User: The target is a DUF306 domain-containing protein from Rhodobacterales.

Target sequence: MRLSLLSFAALAACVTPALSNDITGIDWHLVGLEGQQVAWEASLRLDGDKVTGMAPCNRFFGTNTAALPDVSFGAIGATKMACPDLAAESVFFEAMQAMQRSELDQGHLFLIGPEGRIMEFAETPDAPCLSCLARQ

Starting minibinder: QNMSMYEIILENFEYMKEQGIDLNLYDKKTGKPAATVSIEEFEEFLKKVKGLSDEEVKKEFDELYDKKV

Structure prediction before any mutation:
């Protein structure tokens, strides 16, 4: 009996409860949306049931009403700053509110919605978009 | 348990006042602005609900701003 296999199984078994600890308290920068890079910046941070961050124009605040790895972002409030990127901000918020699950893979956070919808985040804003490569 | 939108706004209200910034609440389906919560409106709300329980305050907030969110 190999205890190293138990360590391997523990890595697989850490998906749900360790996933929560692995993705909270980090500023996650958007690097891909629907398998494509975007021309604007956004980020989010998960702390308990709070989701906060920076949309293209405004700071935003909301809640995750589901338990990780499931997500269900409820109502979003944001500052009301004038900005040329408000259309992009609506795209970002609409995508967030469609997401249903989270996965951590290769150090990137993936939010997954219906019909293959996907948001990909990294700990740095200039990381490669892994889902963009798979779509090409 | 899960924080309400009232509680989230309350936590950020000093920031709103310091920056002179109102908040938008966003439509869950479209990601577009559905309502604005001004600093003045939220201050008047806080005065209105002074002395109420947290559950009563959350209910009052939902009734006031739960149009398109």
């Amino acid at each position: 009996m190999r205890l190293s296999l138990l360590s391997f199984a523990a890595l697989a078994a850490c998906v749900t409860p360790a996933l929560s600890n692995d993705i909270t308290g980090i500023d996650w920068h958007l690097v891909g949306l629907e398998g494509q890079q975007v021309a604007w910046e956004a980020s989010l941070r998960l702390d308990g049931d709070k989701v906060t961050g920076m949309a293209p124009c405004n700071r935003f605040f909301g809640t995750n009403t589901a338990a990780l790895p499931d997500v269900s972002f409820g109502a979003i409030g944001a500052t009301k700053m004038a900005c040329p990127d408000l259309a992009a901000e609506s795209v970002f918020f609409e995508a967030m509110q469609a997401m249903q699950r989270s996965e951590l893979d290769q150090g990137h956070l993936f939010l997954i919605g219906p019909e293959g919808r996907i948001m990909e985040f990294a700990e740095t804003p200039d990381a490669p978009c892994l889902s963009c490569l798979a779509r090409q | 348990q899960n924080m309400s939108m009232y509680e989230i706004i309350l936590e950020n209200f000093e920031y709103m006042k310091e920056q002179g910034i109102d908040l938008n609440l966003y439509d869950k389906k479209t990601g577009k602005p559905a309502a604005t919560v001004s600093i003045e409106e939220f201050e008047e709300f806080l005065k209105k609900v002074k002395g109420l329980s947290d559950e009563e305050v959350k209910k009052e907030f939902d009734e006031l701003y739960d149009k398109k969110v």

Expert: All structures and binding effects here are computed, and only experiments could confirm them.

User: What does the replacement Y26I do to the binder?

Expert: Computed binding goes up, making this candidate the incumbent. Like tyrosine, isoleucine on the binder's first strand pairs its backbone with target I76 and rests against I76, A78 and F93. A more compact, branched side chain may suit this hydrophobic patch better.

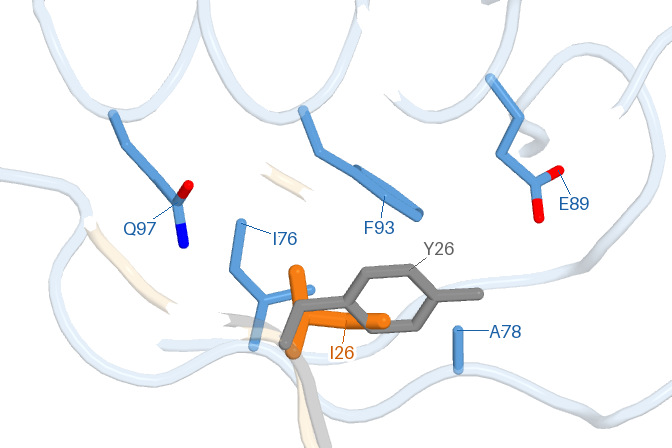
Y26I near target I76, A78 and F93, with the old side chain gray, the new one orange and target residues blue. Here and below, any dashes link polar atoms that lie close in one sampled model; the discussion ignores those that don't recur across predictions.

User: What about N12D, N24V and V69T together?

Expert: Computed binding drops sharply, so the incumbent stays. Binder N12 touches target F61, N24 pairs with target A78 and lies against K80, and V69 has no stable contact. The candidate has no reliable placement, and no single replacement can be blamed.

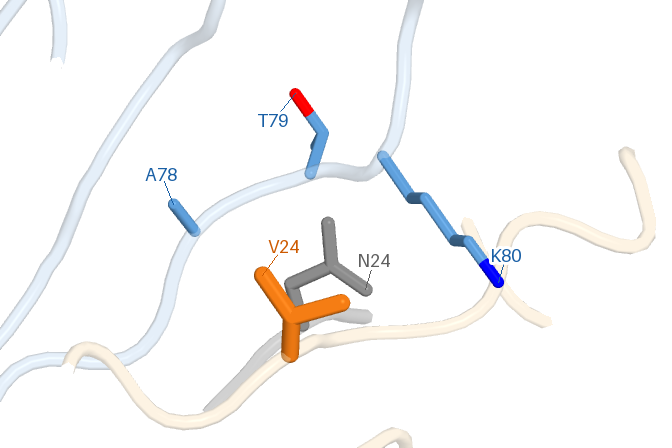
N24V beside target A78, T79 and K80.

User: And I8R with K29E?

Expert: This candidate is far less likely to bind, by the model. I8, on the binder's first helix, meets target F61, G62, T63 and A75, while binder K29 only grazes target E94 and Q97. Burying arginine or bringing glutamate near E94 could be costly, but no dependable complex emerges.

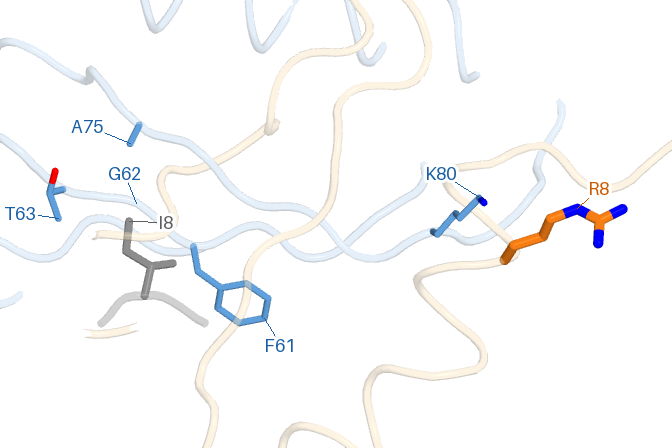
I8R overlaid on the earlier pose, near target F61, G62, T63 and A75.

User: How does I26G fare?

Expert: Computed binding goes down steeply, and the binder's placement becomes uncertain. Glycine removes the side chain covering target I76, A78 and F93, and probably loosens the strand too.

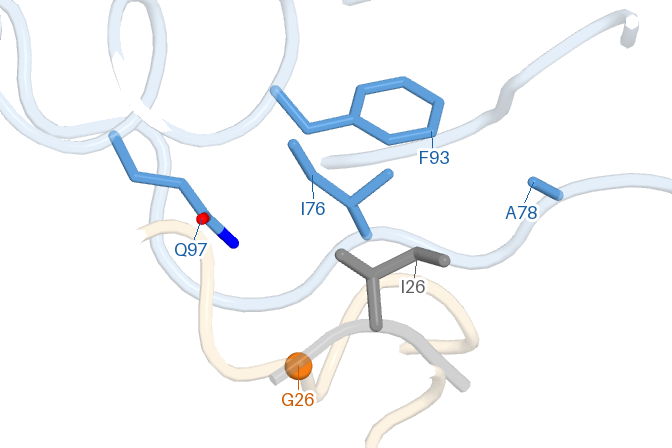
I26G overlaid on the earlier pose, near target I76, A78 and F93.

User: What happens with E11Q, L23V and K28T?

Expert: A large rise in computed binding makes this the incumbent. The binder shifts, and strand position 23 trades target F61 and T79 for G77 and A78. Position 11 loses its salt bridge to target K50, which binder M5 and I8 now touch, while position 28 stays peripheral. Valine may seat the strand better, though its effect is not isolated.

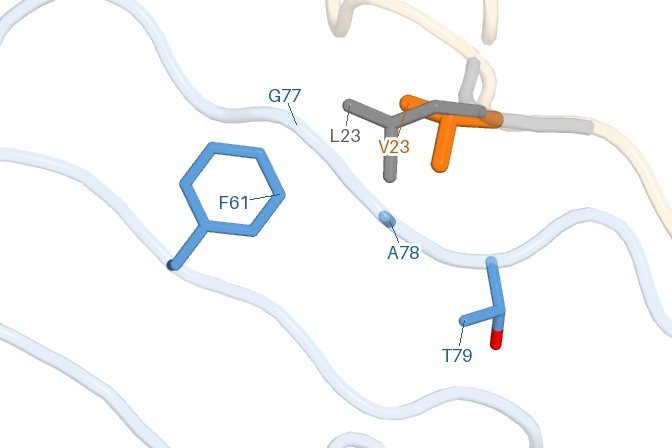
L23V among target F61, G77, A78 and T79.

User: How about V23I, D27N and F61R?

Expert: By the model, binding is much less likely, with no trustworthy arrangement. In the incumbent, V23 meets target G77 and A78, D27 brushes target Q97, and binder F61 lies on target F61 and A75. Charge in that nonpolar contact is a plausible cause, though the other replacements may contribute.

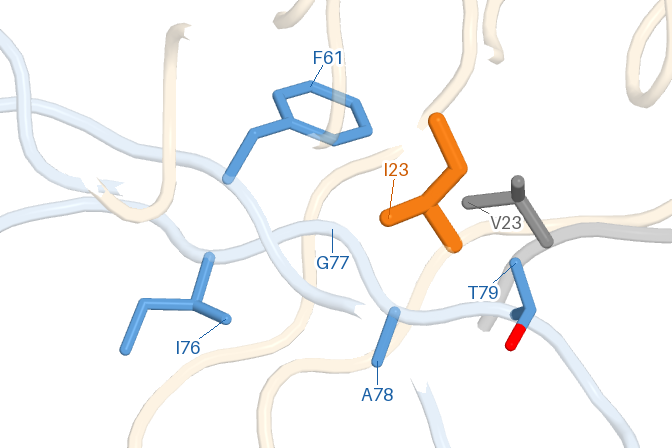
V23I overlaid on the earlier pose, near target F61, G77 and A78.

User: What does G31S do?

Expert: It sends computed binding far down. The backbone of binder G31 hydrogen-bonds to target S90, whereas the serine candidate finds no convincing fit. The loop may need glycine's small size or unusual backbone angles.

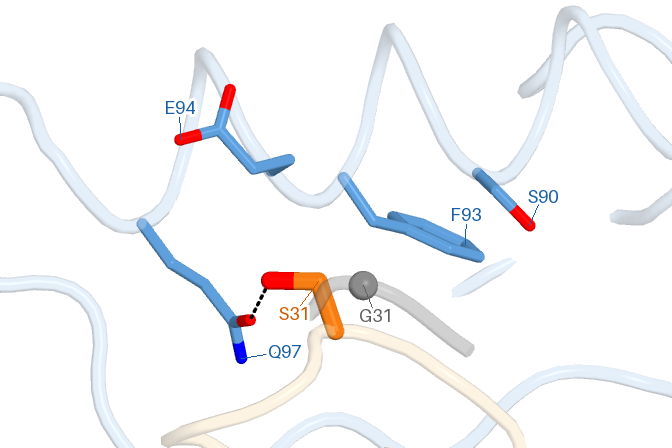
G31S near target S90, F93 and E94.

User: And L25K?

Expert: The model makes this candidate far less likely to bind and cannot place it reliably. Binder L25 only skims target I76 and G77, so contacts explain little. Leucine may instead support the binder's own fold.

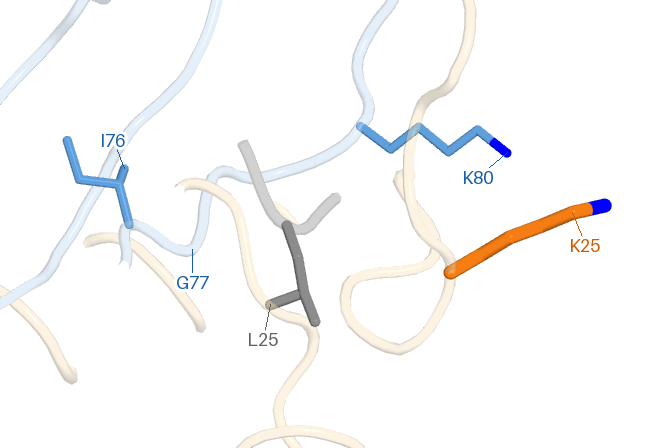
L25K overlaid on the earlier pose, near target I76 and G77.

User: What comes of K58I?

Expert: Computed binding rises, and the replacement joins the incumbent. On the binder's third helix, position 58 keeps target T63 and adds D49, while binder M3 gains a backbone hydrogen bond to target K50. Isoleucine may pack more firmly than flexible lysine.

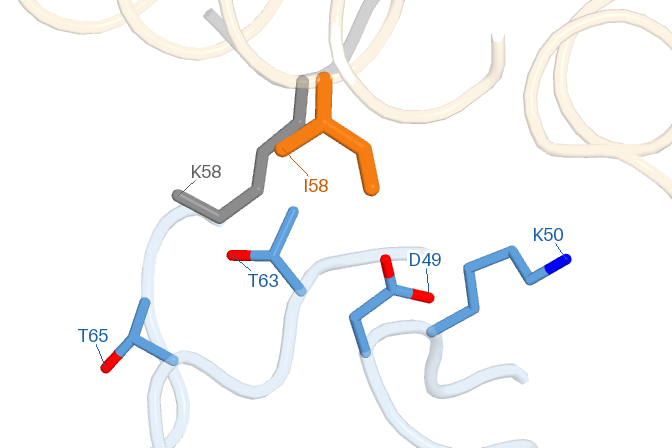
K58I near target D49, K50 and T63.

User: How does I21F compare?

Expert: Computed binding falls a long way. In this binder loop, isoleucine touches target T79 and M81, but phenylalanine keeps only M81. Neighboring D22 loses its backbone bond with target K80, and binder I8 leaves target T52 and F61, suggesting that the ring disturbs the wider fit.

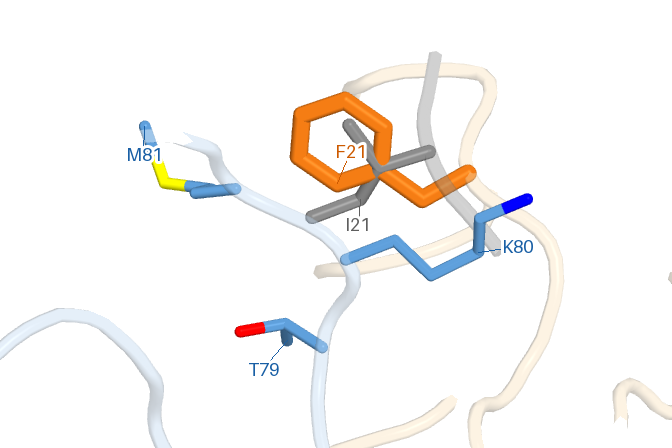
I21F beside target T79, K80 and M81.

User: What about Q19W?

Expert: Computed binding is about level, so the incumbent keeps Q19. Tryptophan turns a glancing contact with target M81 into a fuller one, without evident benefit.

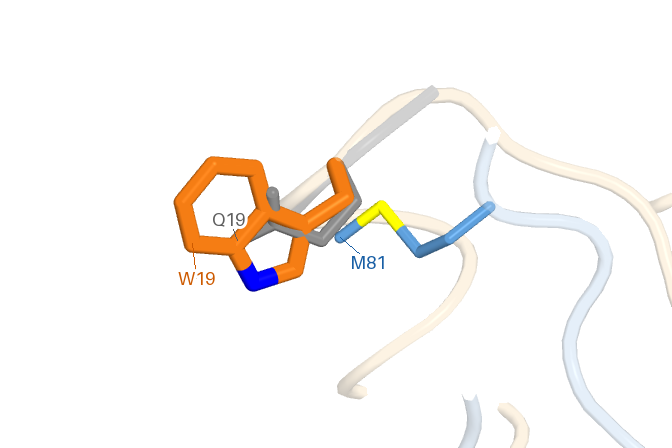
Q19W beside target M81.

User: And Q1R with K32Y?

Expert: The model finds binding about equally likely, and neither is kept. Binder position 1, previously without a stable contact, now grazes target R45, and position 32 settles more fully against target S90. Both loop sites seem peripheral.

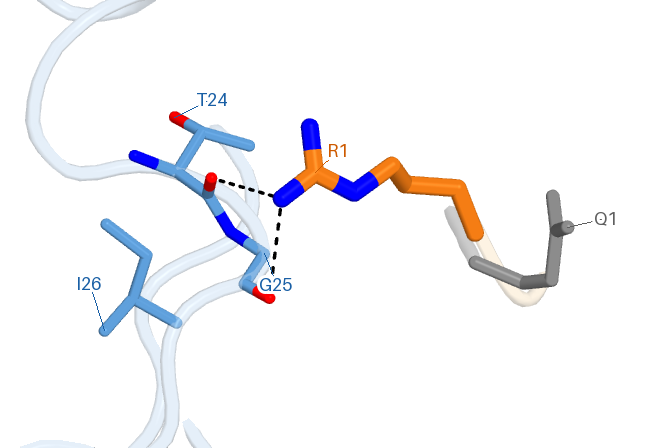
Q1R with target T24, G25 and I26.

User: What is the effect of T28K?

Expert: Computed binding goes up, so the starting lysine returns to the incumbent. Threonine leans on target Q97, whereas lysine reaches G74, and the backbones of binder D27 and K28 hydrogen-bond to Q97. This may outweigh the lost bond between binder T36 and target K80.

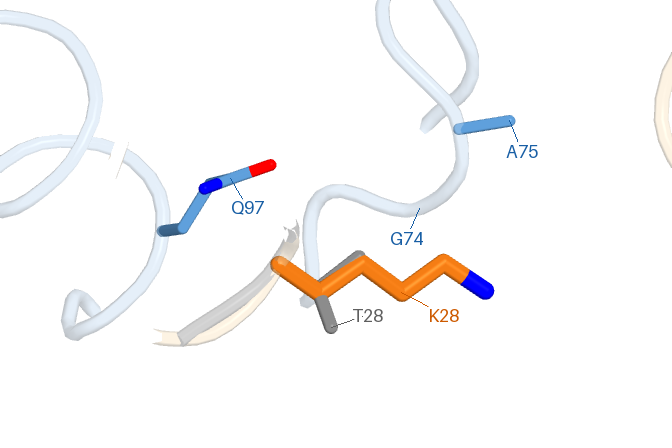
T28K near target G74, A75 and Q97.

User: How does I26T do?

Expert: It is less likely to bind, by the model. Threonine keeps the backbone pairing with target I76 and adds a hydrogen bond there, but loses A78. The patch appears to value hydrophobic coverage over added polarity.

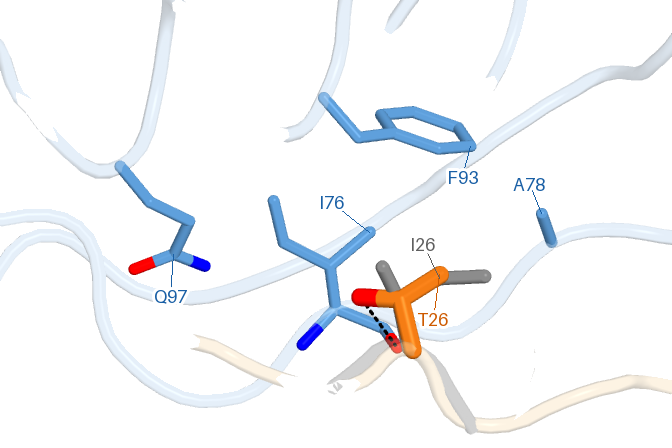
I26T near target I76, A78 and F93.

User: What about I9M with Q11E?

Expert: Together they raise computed binding, and both enter the incumbent. Binder position 9 still touches target F61, and E11 does not recover its salt bridge. Binder M5, V23 and T36 gain target G62, F61 and K80 respectively, while the backbone bonds to target Q97 disappear. Repacking around target F61 may help, but neither replacement earns separate credit.

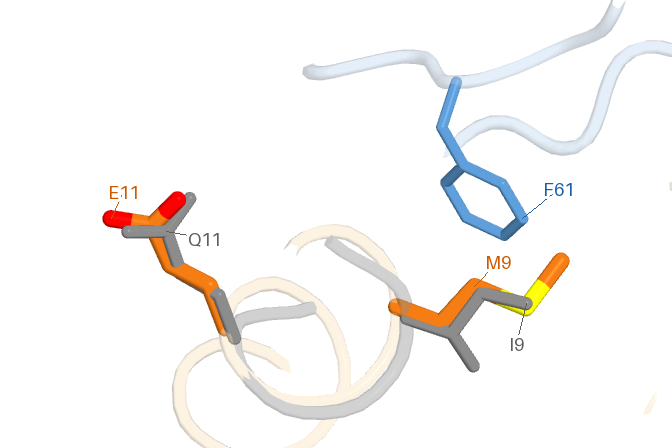
I9M and Q11E with target F61.

User: And N2D?

Expert: Computed binding hardly moves, so N2 stays. Aspartate contacts target D47 more fully than asparagine does, but their like charges may cancel any gain.

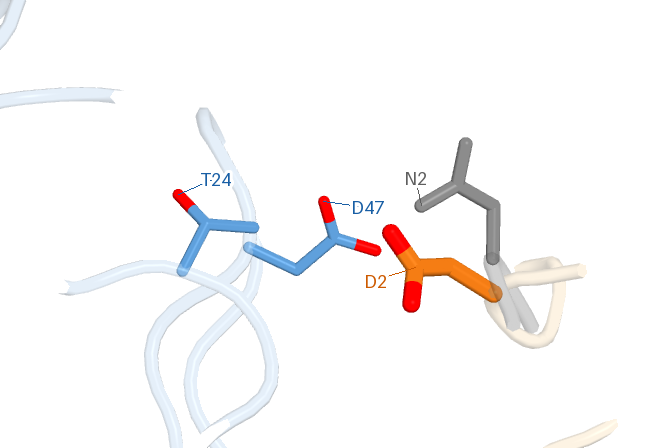
N2D near target T24 and D47.

User: What do Y15L, L25A and Y65I do?

Expert: They bring computed binding down heavily. Binder position 15 keeps target R59 but loses T79, position 25 loses its light touch on target G77, and position 65 retains target A75. Binder I8 also leaves target F61. Smaller side chains may underfill the interface or core, with each one's share unresolved.

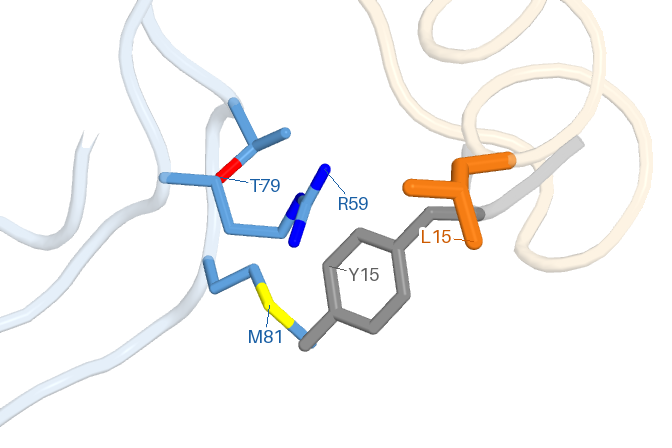
Y15L near target R59, T79 and M81.

User: How does D62A fare?

Expert: Computed binding is essentially unchanged, and the incumbent stands. Binder D62 only brushes target T63 and A75, and alanine still grazes A75, so little seems to depend on this side chain.

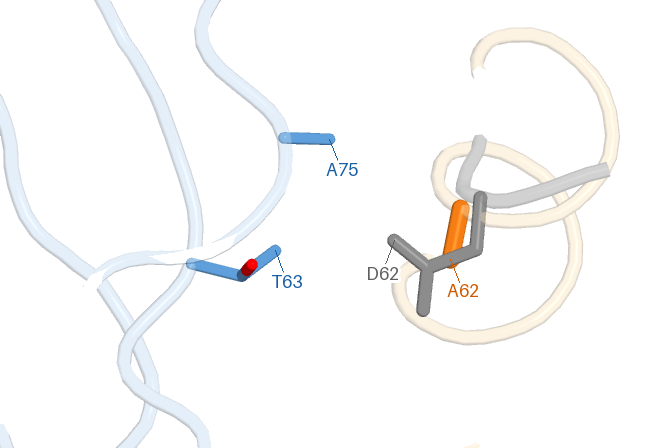
D62A near target T63 and A75.

User: Which design is best overall, and what does this target want?

Expert: The incumbent, carrying I9M, L23V, Y26I and K58I, has a confidently predicted interface and is far more likely to bind than the start, by the model.

Its sequence: QNMSMYEIMLENFEYMKEQGIDVNLIDKKTGKPAATVSIEEFEEFLKKVKGLSDEEVIKEFDELYDKKV

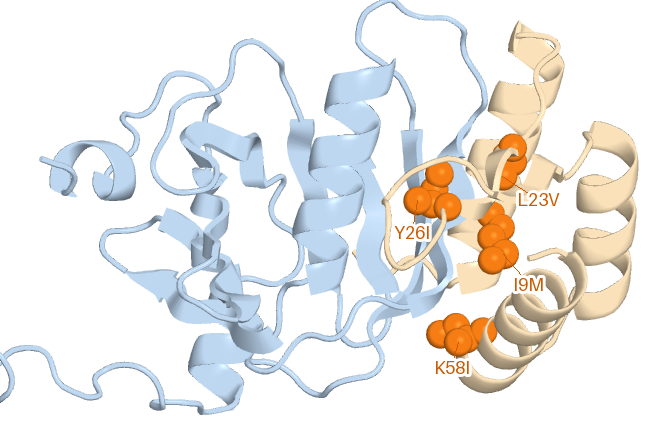
The final complex, with the target pale blue, the binder pale orange and side chains that differ from the start as orange spheres.

The predictions favor a binder whose D22, N24 and I26 pair backbones with target K80, A78 and I76. Along that stretch they prefer compact, branched hydrophobic side chains: I21 against target T79 and M81, V23 over target G77 and A78, and I26 on target I76, A78 and F93.

They also favor nonpolar cover for target F61, supplied by binder I8, M9, V23, F42 and F61. Around it, the preferred binder has I58 by target T63, Y15 across target R59 and T79, K28 by target G74 and Q97, and G31 at target S90.

Single replacements argue against glycine or threonine at binder position 26, phenylalanine at 21, lysine at 25 and serine at 31. Arginine at 8 or 61 and smaller side chains at 15, 25 and 65 also look unfavorable, though that evidence comes only from combined replacements.